# Fitting a helical minibinder to an ANTAR domain protein

The target, an ANTAR domain-containing protein from Cellulomonas: MGIRGVETWGPTGVAPAMRVLRRDVQRDIGRNAEICATAVVRGEHRWLAGVPDLDPGDHVAAWSSRSGQPSGFQTAVWRRSGDVLVCVSARASALVDWAAAREDLEASAAIVTAMVADQQALVDMSQTVEDLTVALRNRSVIDQAIGVVMAQNRCGSREAFGILRAASQHRNEKLRDVAAGIVQRMSGAPVDPGGFCARPAARPEVSGRP

The starting binder, 74 residues long: MLEEFEKILKEFEEIPASLAEIRKMIAKNIKENGSMKELKEIAKSKEETVEKFNKANQKFKDALEEYEEIYGNR

The two are predicted to dock like this:
Amino acid sequence: MGIRGVETWGPTGVAPAMRVLRRDVQRDIGRNAEICATAVVRGEHRWLAGVPDLDPGDHVAAWSSRSGQPSGFQTAVWRRSGDVLVCVSARASALVDWAAAREDLEASAAIVTAMVADQQALVDMSQTVEDLTVALRNRSVIDQAIGVVMAQNRCGSREAFGILRAASQHRNEKLRDVAAGIVQRMSGAPVDPGGFCARPAARPEVSGRP
Amino acid sequence: MLEEFEKILKEFEEIPASLAEIRKMIAKNIKENGSMKELKEIAKSKEETVEKFNKANQKFKDALEEYEEIYGNR
């Protein structure tokens, strides 16, 4: 097994990184500050770190019109990577010239954005691995069924595939399901292999297992 | 086609290992009271690795559509 299940890097991974960033910002401005991080991922808003006193959507909307203010009680920086948008905001209890912290705040946004994108990629990767595993299993099952049909009908693989496809069409079933039935019937038999394809002319729908 | 899916799966196996190593670097930096500058550099590596994943994921989606045309269509 190559790819493991999804590892979360989300709020818990971001929080430790934000503590490092908060330390550096406070050093830059010479006073205490609160640092918040929010993200929008595929239309969903999330608090990643900090004190939530607004809905994330309201927070994003409020800062969209005030981005880039160089001094004040608050500031925000934005970063996008693909369909991930992150806002990092900072607050102090007194007026601050945020230019002193700009480099660290922009680095904060870059780091948090990279962590969120990584988490999203791992979620997507888990789904992709699952989908790929299913596709490979289906292919393997069809190949096994071809081998069974070849042996039972003494025919080539092209002819065996044609038999499977015809069965799929006649039964209005997906090819993989027809193949799975064939393989399952053979897999448990140290006894009589069963009777499917004993007759080249017909597969009665009632018997269901060629 | 089976070879095509196996190539894609191999890429996915390599990508998670790279991301795991980068996560260890971030955790080490945080534990050792590292700097924003070091975290920024690690983040750049993470962005590049995620981009490789996005390209591989698109290749998989394309391959899966082709597979379904061959084996799932009536």
């Amino acid at each position: 097994m190559g790819i493991r299940g999804v590892e979360t890097w989300g709020p818990t991974g971001v929080a430790p990184a934000m503590r490092v960033l908060r330390r550096d910002v406070q050093r830059d401005i010479g006073r205490n500050a609160e640092i918040c991080a929010t993200a929008v991922v595929r239309g969903e808003h999330r608090w990643l770190a900090g004190v939530p006193d607004l809905d994330p959507g309201d927070h994003v909307a409020a800062w969209s019109s005030r981005s880039g203010q160089p001094s004040g009680f608050q500031t925000a920086v934005w970063r996008r990577s693909g369909d991930v948008l992150v806002c990092v905001s900072a607050r102090a209890s007194a007026l601050v010239d945020w230019a002193a912290a700009r480099e660290d705040l922009e680095a904060s946004a870059a780091i948090v954005t990279a962590m969120v994108a990584d988490q999203q990629a791992l979620v997507d990767m888990s789904q992709t691995v699952e989908d790929l595993t299913v596709a490979l299993r289906n292919r393997s099952v069809i190949d096994q069924a071809i081998g069974v049909v070849m042996a039972q009908n003494r025919c080539g693989s092209r002819e065996a595939f044609g038999i499977l496809r015809a069965a799929s069409q006649h039964r209005n079933e997906k090819l993989r399901d027809v193949a799975a039935g064939i393989v399952q019937r053979m897999s448990g038999a140290p006894v009589d292999p069963g009777g499917f394809c004993a007759r080249p002319a017909a597969r009665p729908e009632v018997s269901g297992r060629p | 086609m089976l070879e095509e899916f196996e190539k894609i799966l191999k890429e996915f196996e390599e990508i998670p290992a790279s991301l795991a190593e980068i996560r260890k670097m971030i955790a080490k930096n945080i534990k050792e009271n590292g700097s924003m500058k070091e975290l920024k550099e690690i983040a750049k590596s993470k962005e590049e690795t995620v981009e490789k994943f996005n390209k591989a994921n698109q290749k998989f989606k394309d391959a899966l559509e082709e597979y379904e045309e061959i084996y799932g269509n009536r």

The binder's two helices lie along a mostly helical site. At one end, the target offers a nonpolar patch around V20, I111 and M115. Its acidic D118 sits near the middle, followed by M125, T128 and L132.

All structures and effects on binding here are computed predictions, not measurements. Each round alters the parent sequence, meaning the best design so far, and is compared with it.

## Helix 1 beside target M125

Round 1. What does P to A at position 16 do?

Result: It is predicted to strengthen binding, and A16 enters the parent sequence. Both residues touch target M125. Elsewhere, binder I26 gains target I111 while binder V50 loses target D118. Proline lacks the backbone NH that a helix needs for hydrogen bonding, so alanine may steady helix 1.

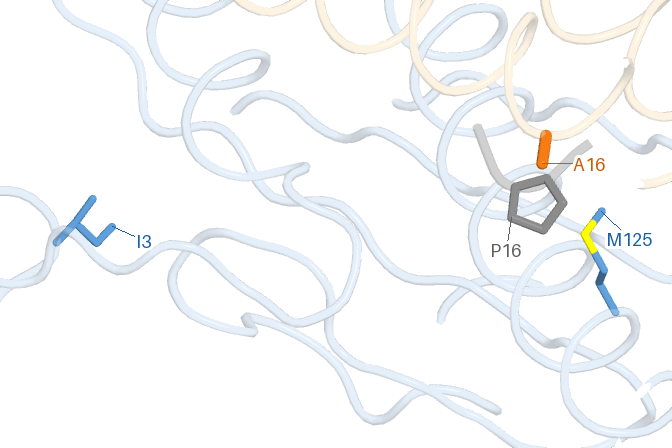
P to A at position 16 near target I3 and M125, with the old side chain gray, the new one orange and target residues blue. Dashes in these pictures mark polar contacts in a single prediction; the text goes by what most predictions agree on, which may be fewer bonds.

## Helix 2 along the nonpolar patch

Round 2. What follows from M to G at position 36, K to F at 46 and N to E at 54?

Result: The predicted effect is negative. Binder M36 nestles among target V20, L21, D104, A107 and S108, whereas glycine keeps only the backbone hydrogen bond to target D24. Binder F46 reaches target M115 but gives up lysine's salt bridge to D118. Position 54 makes no lasting contact either way. The lost packing and the lost charge pair could each contribute.

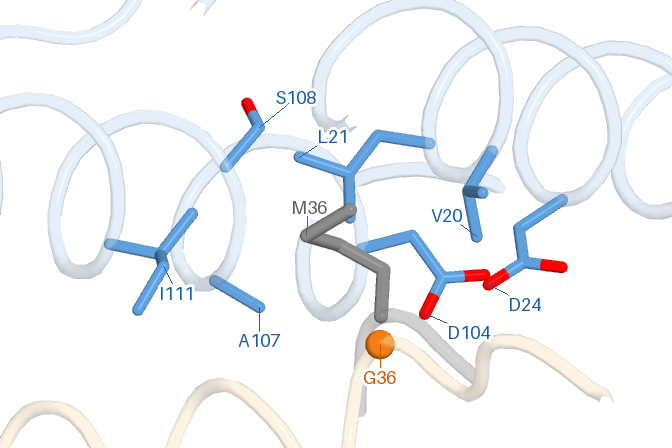
M to G at position 36, among target V20, L21, D24, D104, A107, S108 and I111.

Round 3. How does the binder fare with E to L at position 6, M to G at 36 and A to Q at 43?

Result: It is predicted to bind far worse, and cannot be placed reliably on the target. In the parent, binder E6 has no regular partner, M36 fills the patch by target V20, and A43 meets target I111. Emptying one site while crowding another may be responsible.

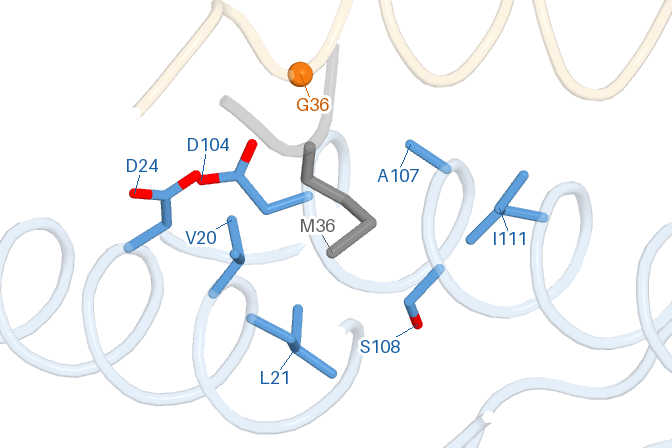
M to G at position 36, overlaid on the parent's pose by target V20, L21 and D104.

Round 4. What about A to F at position 43 alone?

Result: This change is expected to hurt greatly, and leaves the binding position uncertain. Alanine's methyl group lies against target I111, in a space that is probably too tight for an aromatic ring.

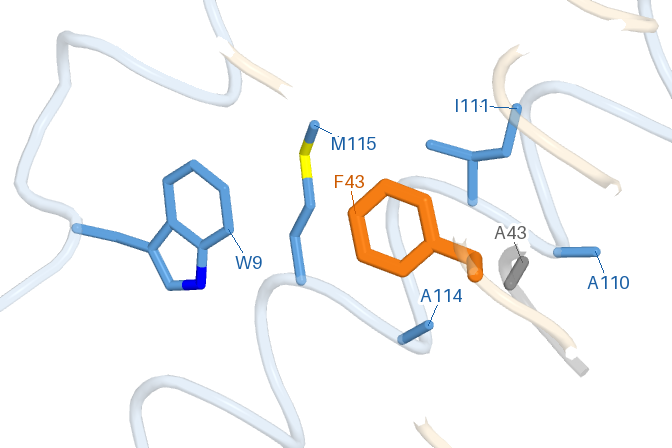
A to F at position 43, near target W9, A110, I111, A114 and M115.

Round 5. What comes of L to I at position 2, A to I at 43 and L to F at 64?

Result: Together they are predicted to weaken binding. Binder I2 sits more firmly against target L136 and R139, I43 adds target A114 to its I111 contact, and F64 settles against target D131. Meanwhile, binder A16 loses target M125, I26 loses I111, and M36 loses its hydrogen bond to D24. Extra bulk at 43 may shift the helices, though this round cannot single it out.

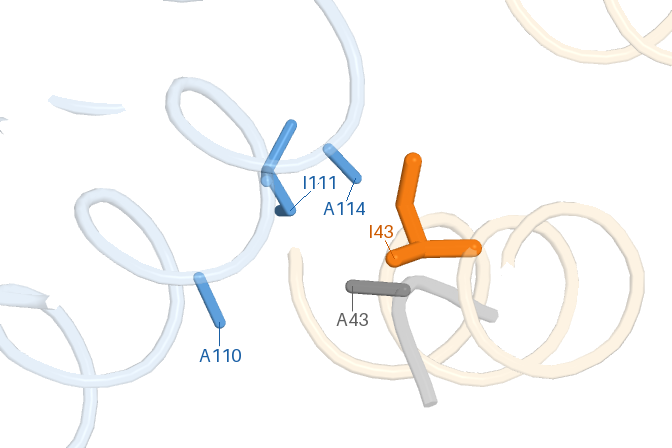
A to I at position 43, beside target A110, I111 and A114.

Round 6. How do L to I at position 39, A to L at 43 and R to Q at 74 affect binding?

Result: The predicted effect is strongly negative, with no dependable binding arrangement. In the parent, binder L39 and A43 both meet target I111, while R74 only grazes target K174. Crowding around I111 is a plausible cause, consistent with round 4.

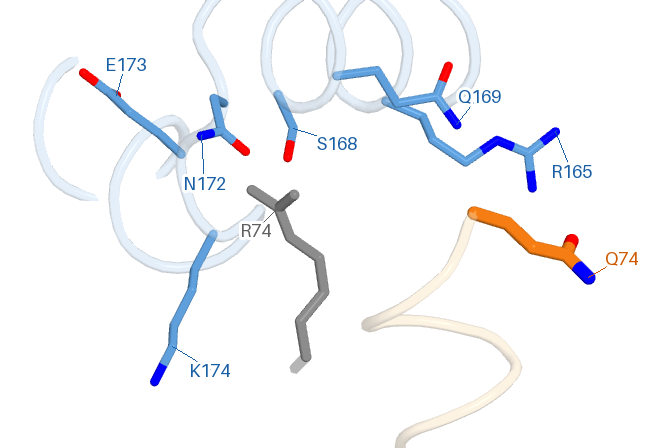
R to Q at position 74, overlaid on the parent's pose near target Q169, N172 and K174.

## The tail and the helix faces

Round 7. What happens with R to K at position 74?

Result: Predicted binding is essentially unchanged, so the parent sequence stays. Lysine keeps the charge but drops the faint contact with target K174, and binder M36 picks up packing with target D24. The tail's last residue seems to contribute little.

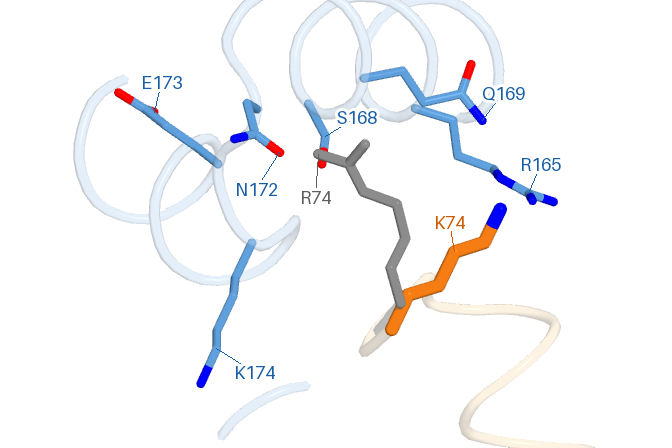
R to K at position 74, near target Q169, N172 and K174.

Round 8. What is the effect of F to Y at position 12, R to K at 23 and Y to E at 67?

Result: The variant is predicted to bind much worse, and its placement is unresolved. In the parent, binder F12 rests on target M125 and T128, and binder R23 pairs with target D118. Binder Y67 lies against target A135 and R139, hydrogen bonding to the A135 backbone. An added hydroxyl, a shorter cation or a missing ring could each disturb these contacts.

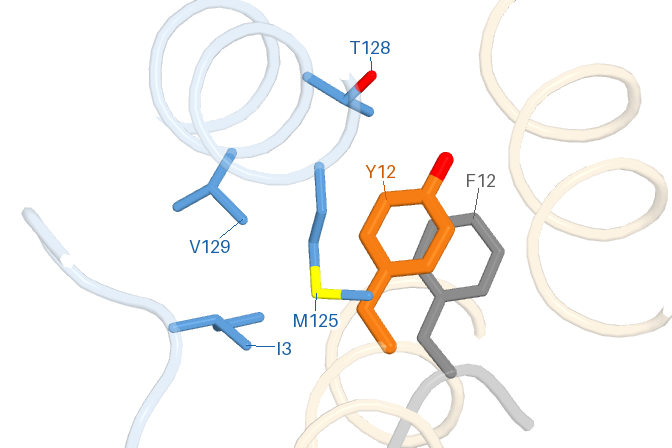
F to Y at position 12, near target I3, M125, T128 and V129.

## Contacts along helix 2

Round 9. What does M to L at position 36 do?

Result: It is expected to help, and L36 joins the parent sequence. Leucine keeps target V20, L21 and D104, loses A107 and S108, and meets D24 by packing instead of a backbone hydrogen bond. Binder R23 gains target L122, while binder I26 loses I111. The contacts show no obvious net gain, but leucine may cover the patch with less flexibility to give up than methionine.

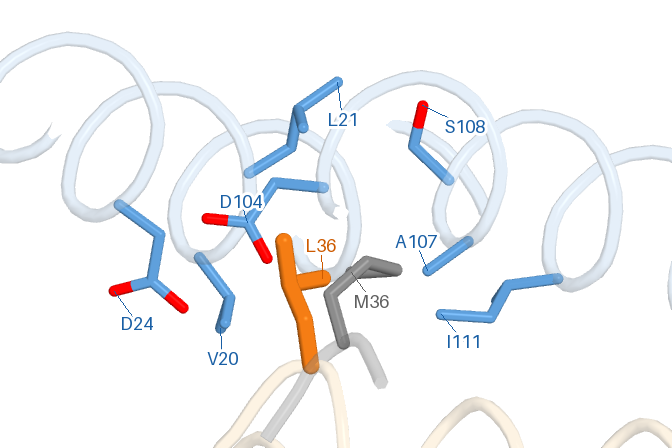
M to L at position 36, among target V20, L21, D24, D104, A107, S108 and I111.

Round 10. How does F to Y at position 60 compare?

Result: The predicted effect is neutral, and the parent keeps F60. Tyrosine preserves the ring's contacts with target T128 and L132 and adds hydrogen bonding to their backbone, while binder I30 gains target V20. The new bonding may only repay the cost of taking a hydroxyl out of water.

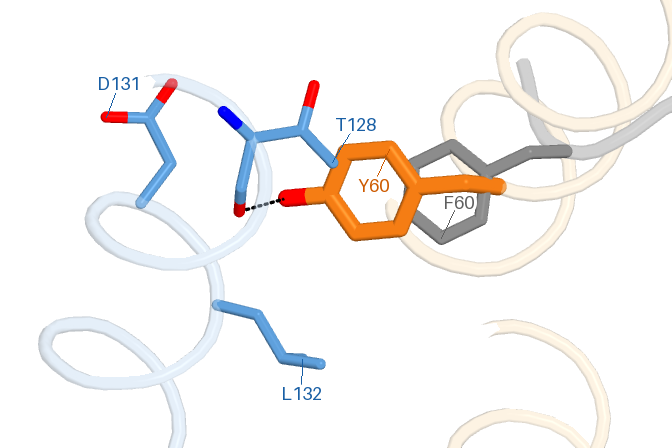
F to Y at position 60, beside target T128, D131 and L132.

Round 11. And N to D at position 57?

Result: Binding is predicted to stay about the same, and the change is not kept. Both side chains hydrogen bond to target T128. Their similar size and ability to accept a hydrogen bond probably make them interchangeable here.

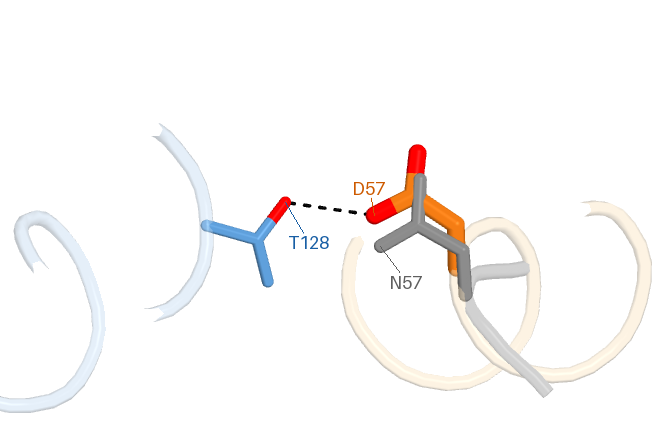
N to D at position 57, beside target T128.

Round 12. What follows from L to W at position 39?

Result: It is predicted to weaken binding sharply. Leucine touches target I111, and tryptophan also spreads over target G13, P16, A17 and M115. There are smaller gains elsewhere, but binder I30 loses target A17, binder G34 loses its backbone hydrogen bond to target R23, and binder A16 loses target M125. The large ring may pry the neighboring loop out of place.

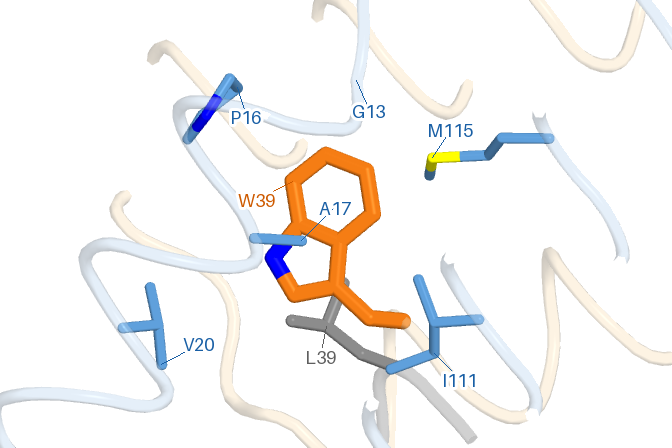
L to W at position 39, among target G13, P16, A17, V20, I111 and M115.

## Both helices around target D118

Round 13. What happens with R to L at position 23?

Result: The predicted effect is strongly negative, and no trustworthy complex emerges. The binder's arginine lies against target W9 and L122 and forms a salt bridge with D118. Leucine cannot supply that charge pair. Since lysine appears in the poorly rated variant of round 8, arginine's reach and geometry may matter too.

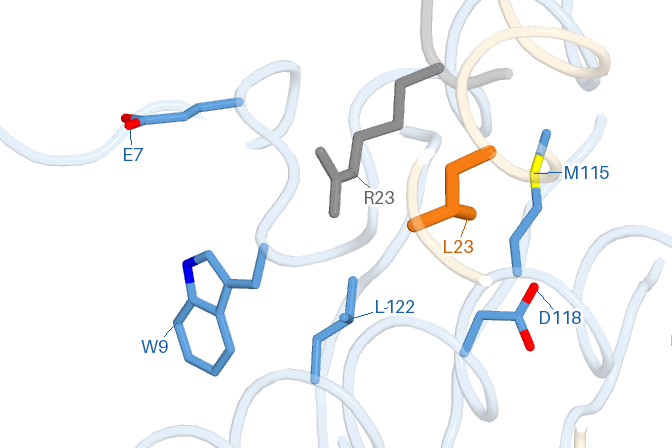
R to L at position 23, near target E7, W9, M115, D118 and L122.

Round 14. What comes of S to K at position 18, N to A at 29 and F to Y at 60?

Result: The binder is predicted to bind better, and all three changes enter the parent sequence. Positions 18 and 29 have no lasting target contact before or after. Binder Y60 keeps the packing with target T128 and L132 and adds a hydrogen bond to the L132 backbone. Binder I15 gains target M125, I30 gains V20 and L36 hydrogen bonds to D24, while binder R23 loses L122.

Tyrosine alone is neutral in round 10. Lysine and alanine both favor helices, so a steadier helix 1 may contribute, but neither change is tested separately.

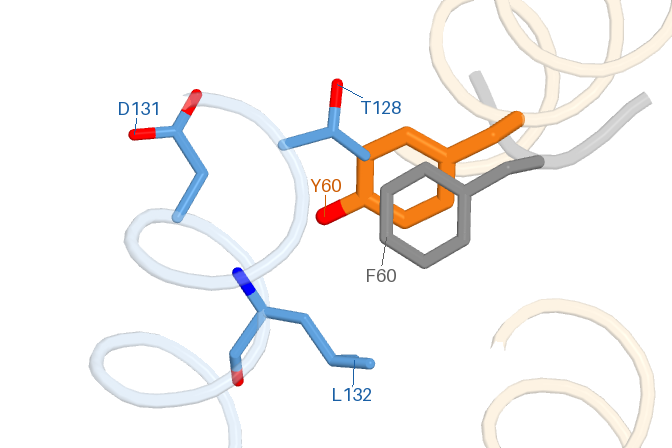
F to Y at position 60, beside target T128, D131 and L132.

Round 15. How does the binder fare with E to I at position 6, L to M at 19 and K to S at 40?

Result: This set is expected to hurt considerably. Position 6 stays clear of the target. Binder M19 meets target L122, where leucine only brushes D118, and binder S40 adds target I111 to lysine's contact with A107. These contacts do not explain the decline.

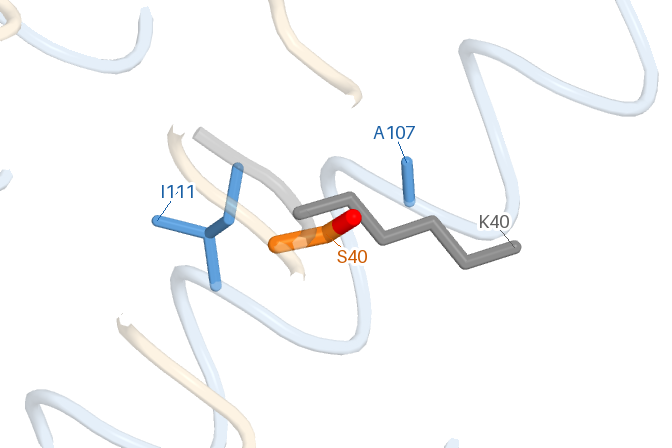
K to S at position 40, beside target A107 and I111.

Round 16. What is the effect of A to R at position 16, A to Q at 43 and K to F at 46?

Result: The variant is predicted to bind far worse, and it docks differently. Binder position 16 moves from target M125 to A117, and position 43 leaves I111 to skim M1. Binder F46 lands on target M125, abandoning A114 and the D118 salt bridge. Enlarging two small residues while removing a charge pair probably disfavors the original fit.

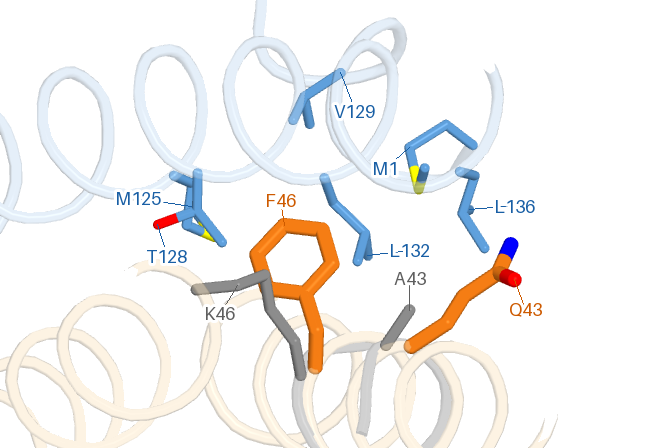
K to F at position 46 and A to Q at 43, with the parent overlaid, near target M1, M125, T128 and L132.

## The loops and the region facing target L132

Round 17. What does A to L at position 63 do?

Result: It makes no appreciable predicted difference, and A63 stays. Neither residue holds a contact with the target, so the added nonpolar surface apparently finds no partner there.

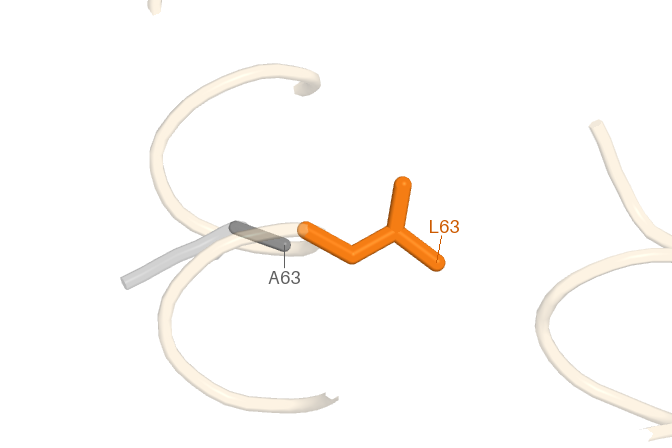
A to L at position 63, with no target residue close enough to draw.

Round 18. What follows from N to Y at position 33, Y to R at 60 and G to Y at 72?

Result: These changes are predicted to weaken binding greatly, leaving the binder's position in doubt. In the parent, binder N33 makes a backbone hydrogen bond to target R23, Y60 covers target T128 and L132, and G72 has no regular partner. Asparagine and glycine often suit turns, so altered loops could matter, as could a charge placed against L132.

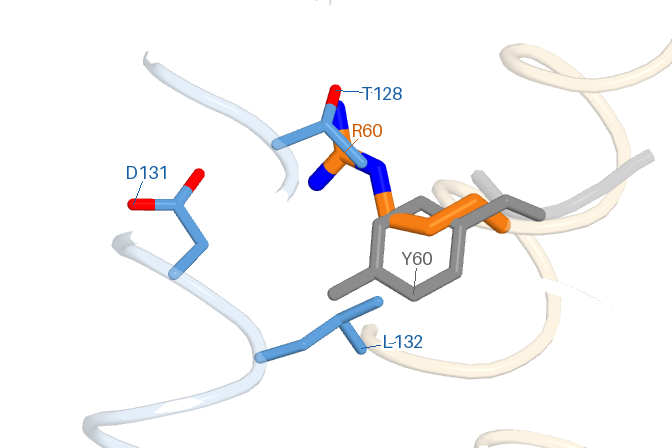
Y to R at position 60, beside target T128, D131 and L132.

## The whole interface

The best design comes from round 14: MLEEFEKILKEFEEIAAKLAEIRKMIAKAIKENGSLKELKEIAKSKEETVEKFNKANQKYKDALEEYEEIYGNR

It carries P to A at position 16, S to K at 18, N to A at 29, M to L at 36 and F to Y at 60. It is predicted to bind far better than the starting binder, with a confidently modelled interface.

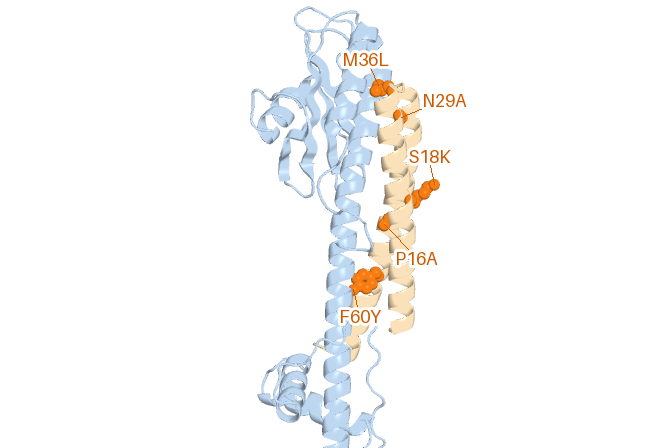
The final complex, with the target pale blue, the binder pale orange and side chains that differ from the start as orange spheres.

The predictions favor nonpolar side chains of moderate size over the target's V20 and I111 patch: leucine at binder positions 36 and 39, with a small alanine at 43. At target D118 they favor positive partners, especially binder R23, with K46 supported less directly. Binder E47 also pairs with target R79, though it is never varied.

Along target M125, T128 and L132, the favored design uses alanine at position 16, aromatic rings at 12, 53 and 60, and a hydrogen-bonding asparagine at 57, where aspartate does about as well. Helix-friendly residues in helix 1 may help even away from the target.

The predictions argue against proline at 16, bulk at 39 or 43, and loss of the arginine at 23. Glycine at 36 also looks unfavorable, though it appears only alongside other changes. Added contacts alone do not assure better predicted binding, particularly when they displace existing ones.